Engineer: The target is a Fis family transcriptional regulator from Burkholderiaceae: MNLQLAGAWLEREHVGFSDIQRFATQCRDGARSAGRESAALVLLGGRAAAFSERYEGVAVSTDVVDEFLADLRKETQVLLDASKSGDDSFLSALNAFATRIAPDLV

The starting nanobody, numbered sequentially, is: EVQLVESGGGQVETGGSLRLSCQASGSVSSNIIMAWFRQRPGKEREFVATIVVSKGITTYGSSVKGRFTISRDNAKSTVYLQMNSLKPEDTAVYYCYAHQDDTESWGQGTQVTVSS

Folding the sequences together gives this model.
């Protein structure tokens, strides 16, 4: 799993709540060999894992799940675009993302 | 399980074009993601392009954007990579890749050589 494949994974048909932990696992495993994209995958995976854990054993509405997935898709696209714009842009986007999600990471 | 067979590699002059094919067989899911990677001499394997086969959504690596096009033929379970405006730095072994059911599959690779 690299950053482009993470984006493709999230755009699949019928991605729902049960898929969020699978996404987290795929990102964590992919980060081990993703080179300059490793930090992005760790952060995306951590965000997904935190959401999955927060709602473990709790009824969660489809609206909450759909909103989270929409945010995750947008966040992934921001990192992709920044990665294509160069190392300075990518580092800035990584730090902005990490700063925003740090309170939610487990 | 998905098996992947690449074809269409070969030698071409700078500025030329090639079309690679990847046929998927076995238990192909409608939710399959297919992609192309390449490994240039002395380099790590790098991402080239991907397609969400069910939706036709595509993404490209920055070094190939505007020159390469990934496409699909769902009737044949086949994905293509049209490579235009080829450069010597595009010389690599090109690998077909598939992801479905949390499993990754790789083809054996096809050599593309771009001569000066």
């Amino acid at each position: 799993m690299n950053l482009q494949l993470a984006g493709a994974w999230l755009e699949r048909e019928h991605v729902g709540f049960s898929d969020i932990q699978r996404f987290a696992t795929q990102c964590r495993d992919g980060a081990r060999s993703a080179g300059r994209e490793s930090a992005a995958l760790v952060l995306l995976g951590g965000r997904a894992a935190a959401f999955s854990e927060r709602y473990e054993g709790v009824a969660v509405s489809t609206d909450v799940v759909d909103e989270f997935l929409a945010d995750l898709r947008k966040e992934t696209q921001v990192l992709l675009d920044a990665s294509k714009s160069g190392d300075d842009s990518f580092l800035s986007a990584l730090n902005a993302f990490a700063t925003r999600i740090a309170p939610d990471l487990v | 399980e998905v098996q992947l067979v690449e074809s269409g590699g070969g030698q071409v002059e700078t500025g030329g074009s090639l079309r690679l094919s990847c046929q998927a067989s076995g238990s192909v899911s409608s939710n399959i993601i297919m992609a192309w990677f390449r490994q240039r001499p002395g380099k790590e394997r790098e991402f080239v392009a991907t397609i969400v086969v069910s939706k036709g959504i595509t993404t490209y690596g920055s070094s190939v954007k505007g020159r390469f096009t990934i496409s699909r033929d769902n009737a044949k379970s086949t994905v293509y990579l049209q490579m235009n405006s080829l450069k010597p730095e595009d010389t690599a072994v090109y690998y077909c890749y598939a992801h479905q059911d949390d499993t990754e599959s790789w083809g054996q690779g096809t050599q593309v050589t771009v001569s000066s």

Analyst: All structures and binding effects here are computed, not measured.

Engineer: The first step changes the nanobody's CDR3, tyrosine 97 to phenylalanine and aspartate 101 to phenylalanine. What happens?

Analyst: The pair is predicted to be deleterious. Tyr97 packs against target Leu5, and Asp101 grazes target Arg22. The mutant has no reliable pose, so it is unclear whether the lost hydroxyl, lost charge or added bulk matters. The starting design remains the current lead.

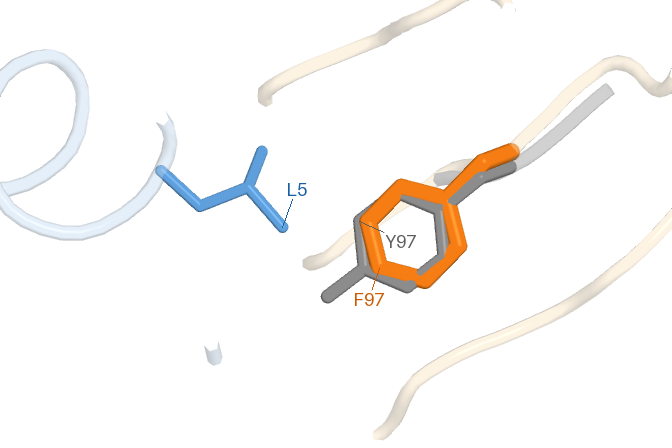
Binder tyrosine 97 to phenylalanine beside target Leu5, with the old side chain gray, the new one orange and target residues blue. Only one of the repeated predictions is pictured each time, with dashes for its possible hydrogen bonds; the text follows the consensus of the predictions, so the two can differ.

Engineer: What about valine 52 to phenylalanine, in CDR2?

Analyst: Predicted affinity is far lower, so it is dropped. Val52 nestles against target Ala8, Glu11 and Arg12. The mutant cannot be placed with confidence, but a ring may be too large here.

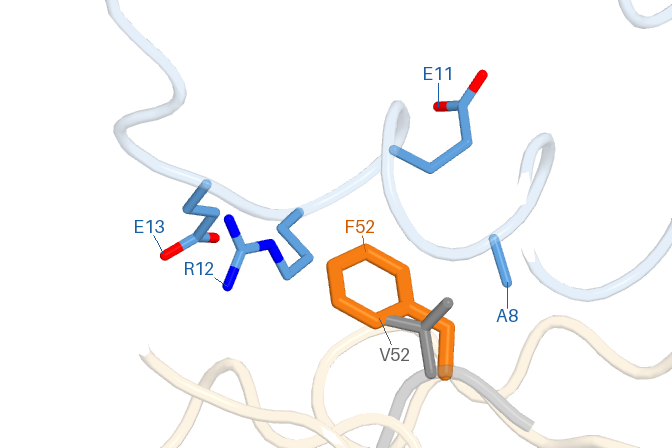
Binder valine 52 to phenylalanine, with target Ala8, Glu11, Arg12 and Glu13.

Engineer: And tyrosine 97 to glutamate with aspartate 102 to serine?

Analyst: They are predicted to destabilize the complex severely and are set aside. The pose is uncertain. A charge replaces the ring against hydrophobic target Leu5, and serine cannot keep Asp102's salt bridge to target Arg22. Either could contribute.

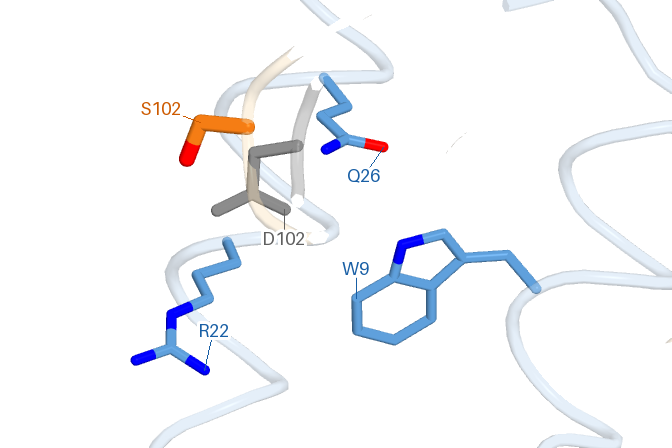
Binder aspartate 102 to serine, with target Trp9, Arg22 and Gln26.

Engineer: Next in CDR3, histidine 99 to leucine and glutamine 100 to aspartate?

Analyst: This step is predicted to be beneficial and becomes the current lead. His99's hydrogen bond to target Gln26 gives way to light leucine contacts with target Met1, Trp9 and Gln26, while the binder's Asp102 backbone now bonds to that glutamine. Neither residue at 100 makes steady contact. The loop may settle better, but the mutations' effects cannot be separated.

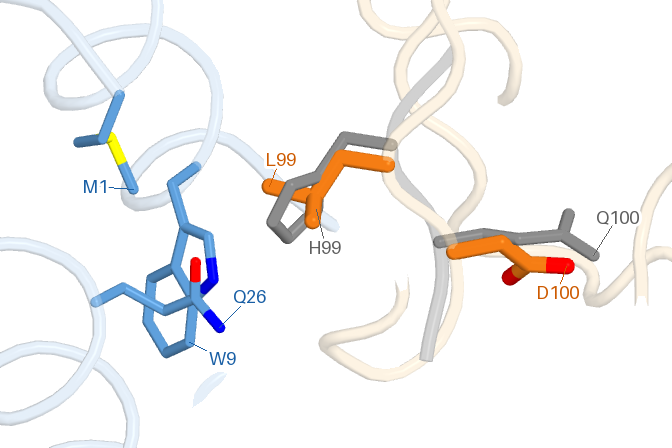
Binder histidine 99 to leucine and glutamine 100 to aspartate, with target Met1, Trp9 and Gln26.

Engineer: What does threonine 103 to glycine do?

Analyst: It is predicted to stabilize the complex and is carried forward. Thr103 has no steady contact, and glycine only brushes target Gln26, so its flexibility probably helps indirectly. Binder Leu99 now packs on target Trp9, and the backbones of binder Asp100 and Asn31 hydrogen-bond to target Gln26 and Arg12, respectively. In exchange, the binder loses Asp102's salt bridge and the packing of Ile57 and Thr59.

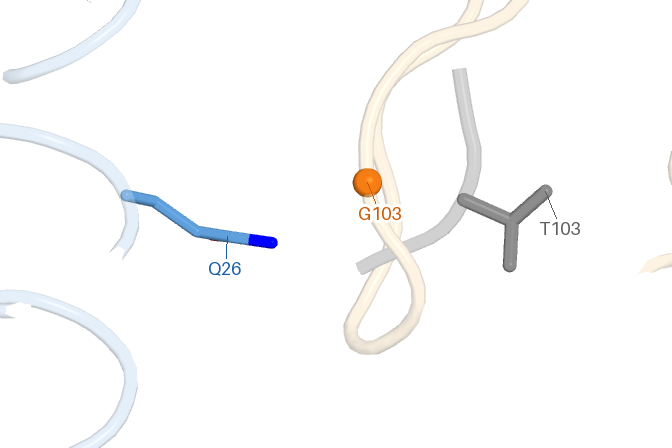
Binder threonine 103 to glycine, with target Gln26.

Engineer: How about isoleucine 33 to valine in CDR1, with aspartate 101 to serine?

Analyst: The predicted effect is neutral, and the current lead stays. Valine keeps target Ala8 and Arg12 but no longer reaches Trp9. Serine trades salt bridges with target Arg12 and Arg22 for hydrogen bonds to Arg12 and Asp19. Relief of repulsion from that aspartate may compensate, as may binder Asp102 regaining its salt bridge.

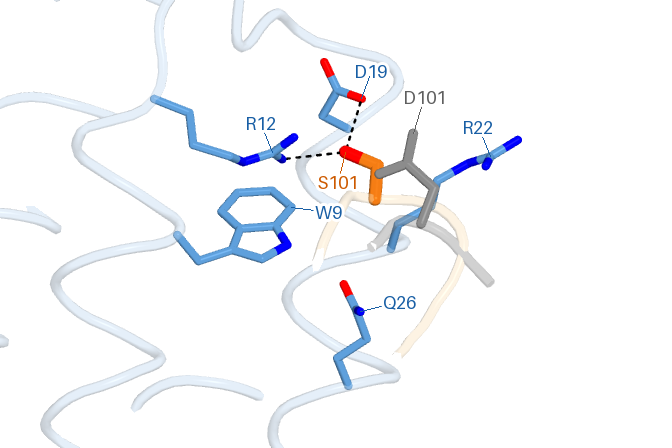
Binder aspartate 101 to serine, with target Trp9, Arg12, Asp19, Arg22 and Gln26.

Engineer: What does valine 52 to phenylalanine do in this background?

Analyst: It is again predicted to be strongly deleterious and is rejected. The ring touches target Glu11 and Arg12 but loses Ala8, while binder Ser54 and Lys55 lose packing on target Glu13 and Glu11, respectively. The bulk seems to push CDR2 away.

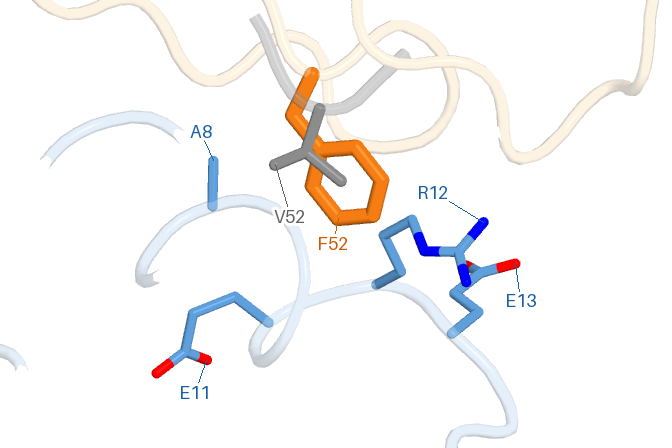
Binder valine 52 to phenylalanine, with target Ala8, Glu11, Arg12 and Glu13.

Engineer: And asparagine 31 to leucine with aspartate 101 to threonine?

Analyst: Predicted affinity falls steeply, so neither is kept. Asn31 in CDR1 hydrogen-bonds to the backbone of target Glu13, which a leucine side chain cannot do, and threonine lacks Asp101's charge for the target arginines. With no dependable pose, these remain possible causes.

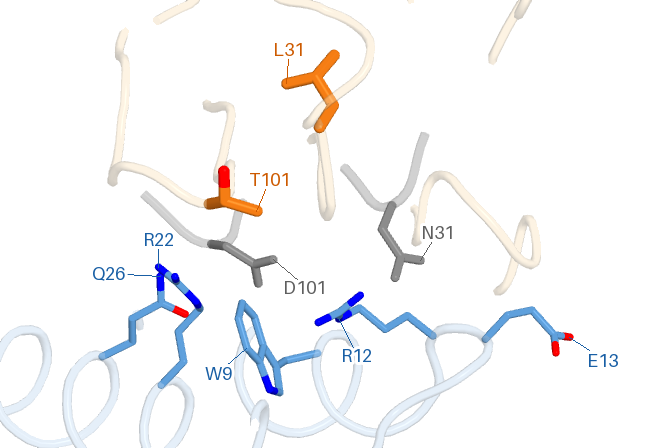
Binder asparagine 31 to leucine and aspartate 101 to threonine, with target Trp9, Arg12, Glu13, Arg22 and Gln26.

Engineer: In CDR2, what about threonine 50 to leucine and threonine 59 to glutamine?

Analyst: Predicted affinity is higher, and both join the current lead. The threonines scarcely reach the target. Leu50 packs against target Gln4, Leu5 and Ala8, Gln59 hydrogen-bonds to target Gln4, and binder Phe47 and Leu99 close in on Leu5. The longer side chains plausibly fill a gap beside this helix.

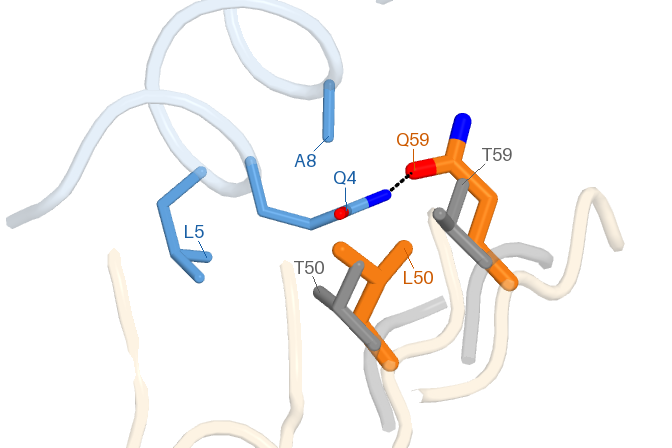
Binder threonine 50 to leucine and threonine 59 to glutamine, with target Gln4, Leu5 and Ala8.

Engineer: Now valine 52 to isoleucine, serine 54 to alanine and lysine 55 to arginine?

Analyst: Together they are predicted to be beneficial, and all are retained. Ile52 adds target Glu11 to valine's contacts with Ala8 and Arg12, apparently fitting where a ring does not. Ala54 packs on target Glu13 as serine did. Arg55 keeps lysine's hydrogen bond to the backbone of target Glu11 and adds a salt bridge to its side chain. No single mutation can be credited.

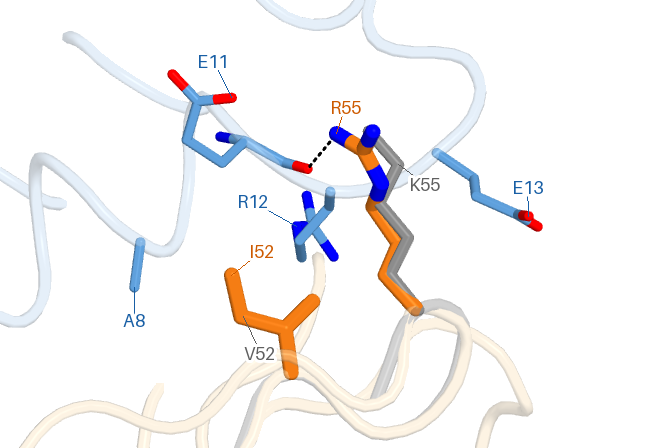
Binder valine 52 to isoleucine and lysine 55 to arginine, with target Ala8, Glu11, Arg12 and Glu13.

Engineer: What follows from alanine 54 to serine with aspartate 100 to leucine?

Analyst: Predicted affinity is essentially unchanged, as is the current lead. Serine touches target Glu13 more lightly. Leu100 keeps the backbone hydrogen bond to target Gln26 and adds one to Trp9, while binder Asp101 loses packing on target Arg22. Backbone bonding may explain why such a different side chain is tolerated.

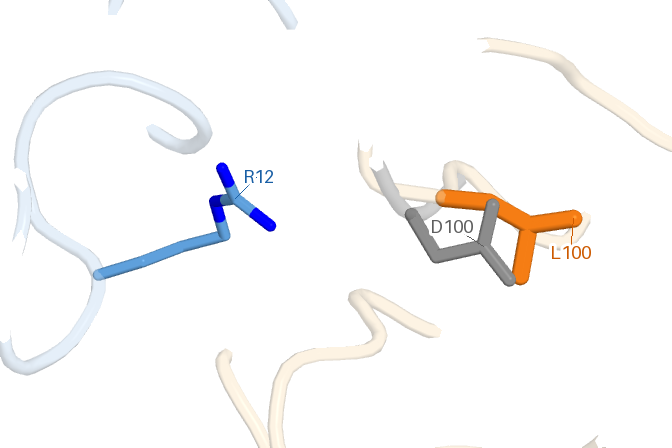
Binder aspartate 100 to leucine, with target Arg12.

Engineer: And leucine 50 to isoleucine with leucine 99 to phenylalanine?

Analyst: This pair is predicted to destabilize the complex greatly and is discarded. Ile50 keeps only target Ala8, and Phe99 lies against target Met1, Trp9 and Gln26. Both lose target Leu5, as does binder Phe47, suggesting that the hydrophobic cluster around it opens up.

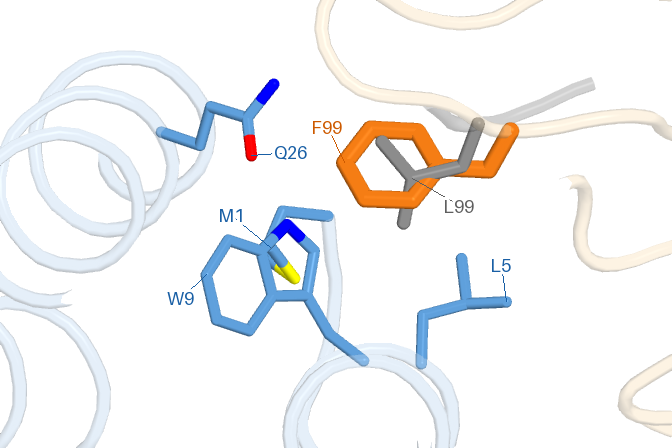
Binder leucine 99 to phenylalanine, with target Met1, Leu5, Trp9 and Gln26.

Engineer: What about leucine 99 to isoleucine alone?

Analyst: That is predicted to be neutral, so leucine stays. Isoleucine also trades target Leu5 for Met1 and Gln26 while keeping Trp9. Losing this particular Leu5 contact therefore seems insufficient to explain the previous step.

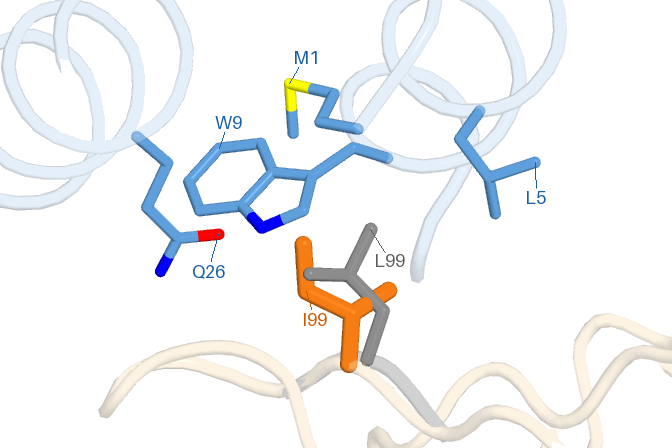
Binder leucine 99 to isoleucine, with target Met1, Leu5, Trp9 and Gln26.

Engineer: How does leucine 50 to arginine with aspartate 101 to asparagine fare?

Analyst: Predicted affinity is lower, and the current lead holds. Arg50 keeps target Ala8 but loses Leu5, and binder Gln59 loses its hydrogen bond to target Gln4. Asn101 replaces the salt bridge to target Arg12 with hydrogen bonds to Arg12 and Asp19. Serine did much the same in a neutral step, which casts suspicion on the charge at 50.

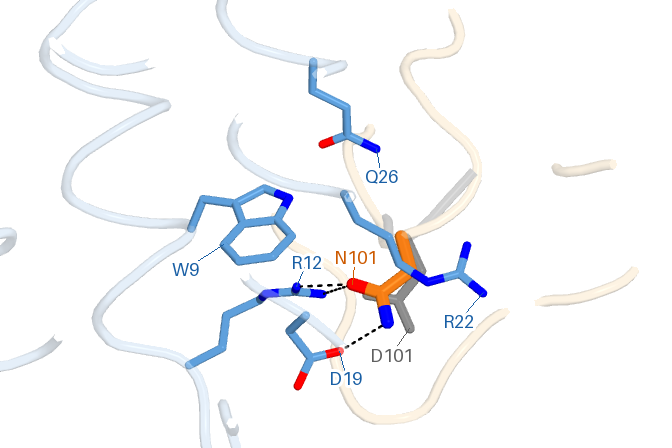
Binder aspartate 101 to asparagine, with target Trp9, Arg12, Asp19, Arg22 and Gln26.

Engineer: And leucine 50 to isoleucine with aspartate 101 to glutamate?

Analyst: The combination is predicted to be highly deleterious and is not adopted. Glu101 keeps the salt bridge to target Arg12, and Ile50 packs on target Gln4, Leu5 and Ala8, though binder Phe47 again loses Leu5. These contacts do not explain so large a drop.

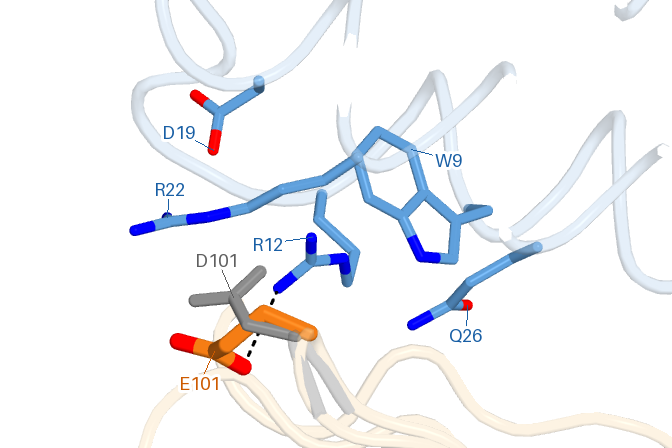
Binder aspartate 101 to glutamate, with target Trp9, Arg12, Asp19, Arg22 and Gln26.

Engineer: What about leucine 50 to proline with aspartate 101 to glutamine?

Analyst: Predicted affinity is much lower, so both are dropped. Pro50 only skims target Leu5, binder Ile52 loses target Glu11 and Arg12, and binder Gln59 loses its hydrogen bond. Proline may distort the strand leading into CDR2. Gln101 also reduces the salt bridge with target Arg12 to a hydrogen bond.

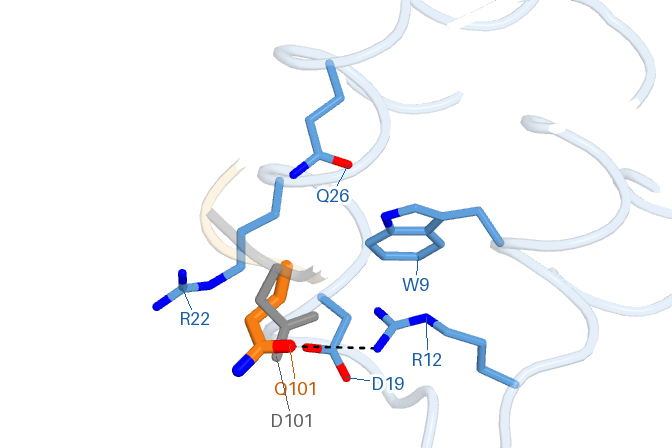
Binder aspartate 101 to glutamine, with target Trp9, Arg12, Asp19, Arg22 and Gln26.

Engineer: In CDR1, asparagine 31 to phenylalanine and isoleucine 33 to aspartate?

Analyst: They are predicted to destabilize the complex sharply and are left out. No trustworthy pose emerges. Phenylalanine cannot make Asn31's side-chain hydrogen bond, and aspartate probably suits the surface around target Ala8 and Trp9 less well than isoleucine.

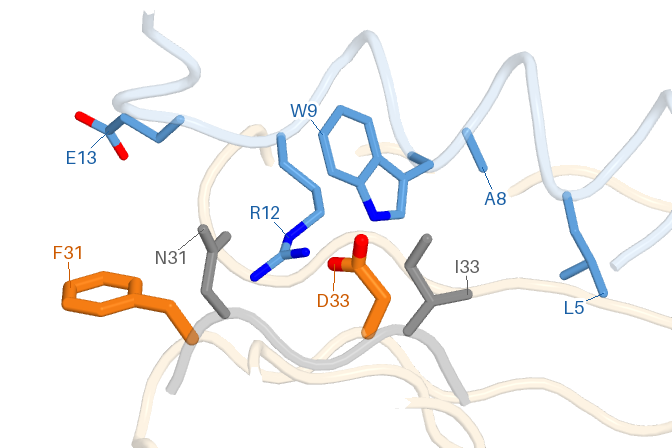
Binder asparagine 31 to phenylalanine and isoleucine 33 to aspartate, with target Leu5, Ala8, Trp9, Arg12 and Glu13.

Engineer: And asparagine 31 to leucine by itself?

Analyst: It is predicted to be deleterious, so asparagine stays. Leucine makes no steady contact, giving up the hydrogen bonds to target Arg12 and Glu13. Binder Ile33 shifts from target Arg12 to Leu5, which binder Phe47 and Leu50 lose. Asn31 appears to anchor the whole pose.

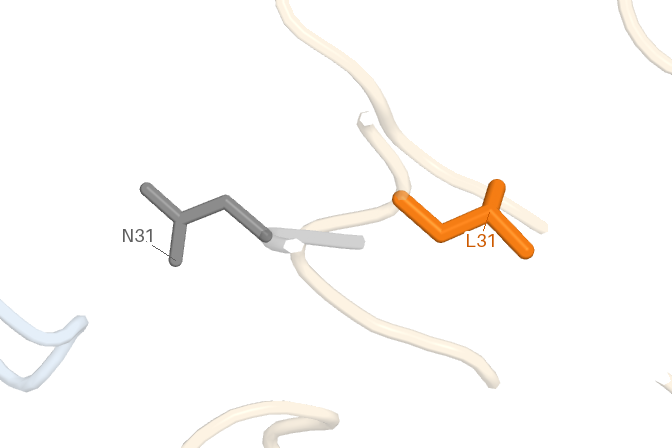
Binder asparagine 31 to leucine, with the old binder laid onto the new pose and no target residue close enough to draw.

Engineer: What does aspartate 100 to tyrosine do?

Analyst: It is predicted to be neutral and is not taken up. The backbone hydrogen bond to target Gln26 survives, again suggesting that this side chain matters little. Binder Tyr97 gains a hydrogen bond to the backbone of target Met1, while binder Asp101 loses packing on target Arg22.

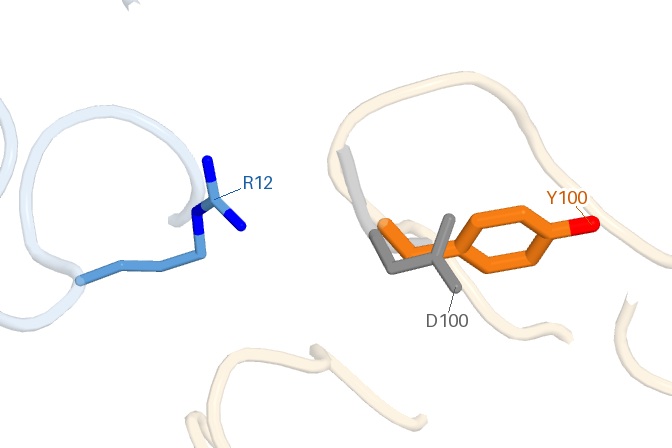
Binder aspartate 100 to tyrosine, with target Arg12.

Engineer: Which design is best overall?

Analyst: The current lead, carrying Leu50, Ile52, Ala54, Arg55, Gln59, Leu99, Asp100 and Gly103. Its interface is confidently modelled, and its predicted affinity is far above the starting design's: EVQLVESGGGQVETGGSLRLSCQASGSVSSNIIMAWFRQRPGKEREFVALIIVARGITQYGSSVKGRFTISRDNAKSTVYLQMNSLKPEDTAVYYCYALDDDGESWGQGTQVTVSS

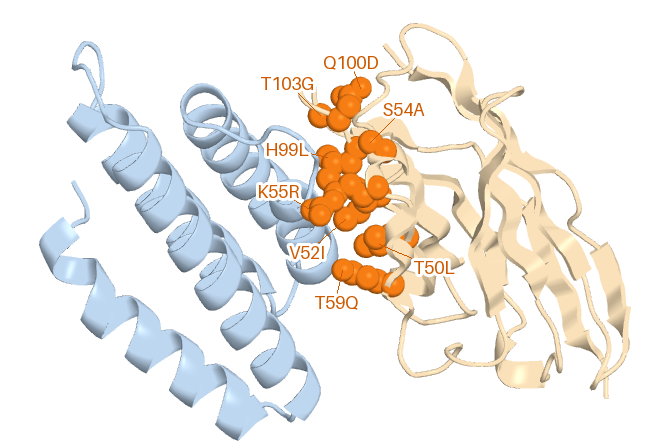
The final complex, with the target pale blue, the binder pale orange and side chains that differ from the start as orange spheres.

Engineer: What does this target want from a binder?

Analyst: The predictions favor hydrophobic packing on target Leu5, Ala8 and Trp9, supplied by binder Ile33, Phe37, Phe47, Leu50, Ile52, Tyr97 and leucine or isoleucine at 99. Around that core, they favor binder Asn31 at target Arg12 and Glu13, Arg55 at target Glu11, Gln59 at target Gln4, and aspartate or perhaps serine at 101 near target Arg12. Glycine at 103 seems to help CDR3 present its backbone to target Gln26, and position 100 is permissive. They disfavor phenylalanine at 52 and hydrophobic replacements for Asn31. From paired mutations only, they also argue against replacing Leu50 or Tyr97, or putting a charge at 33.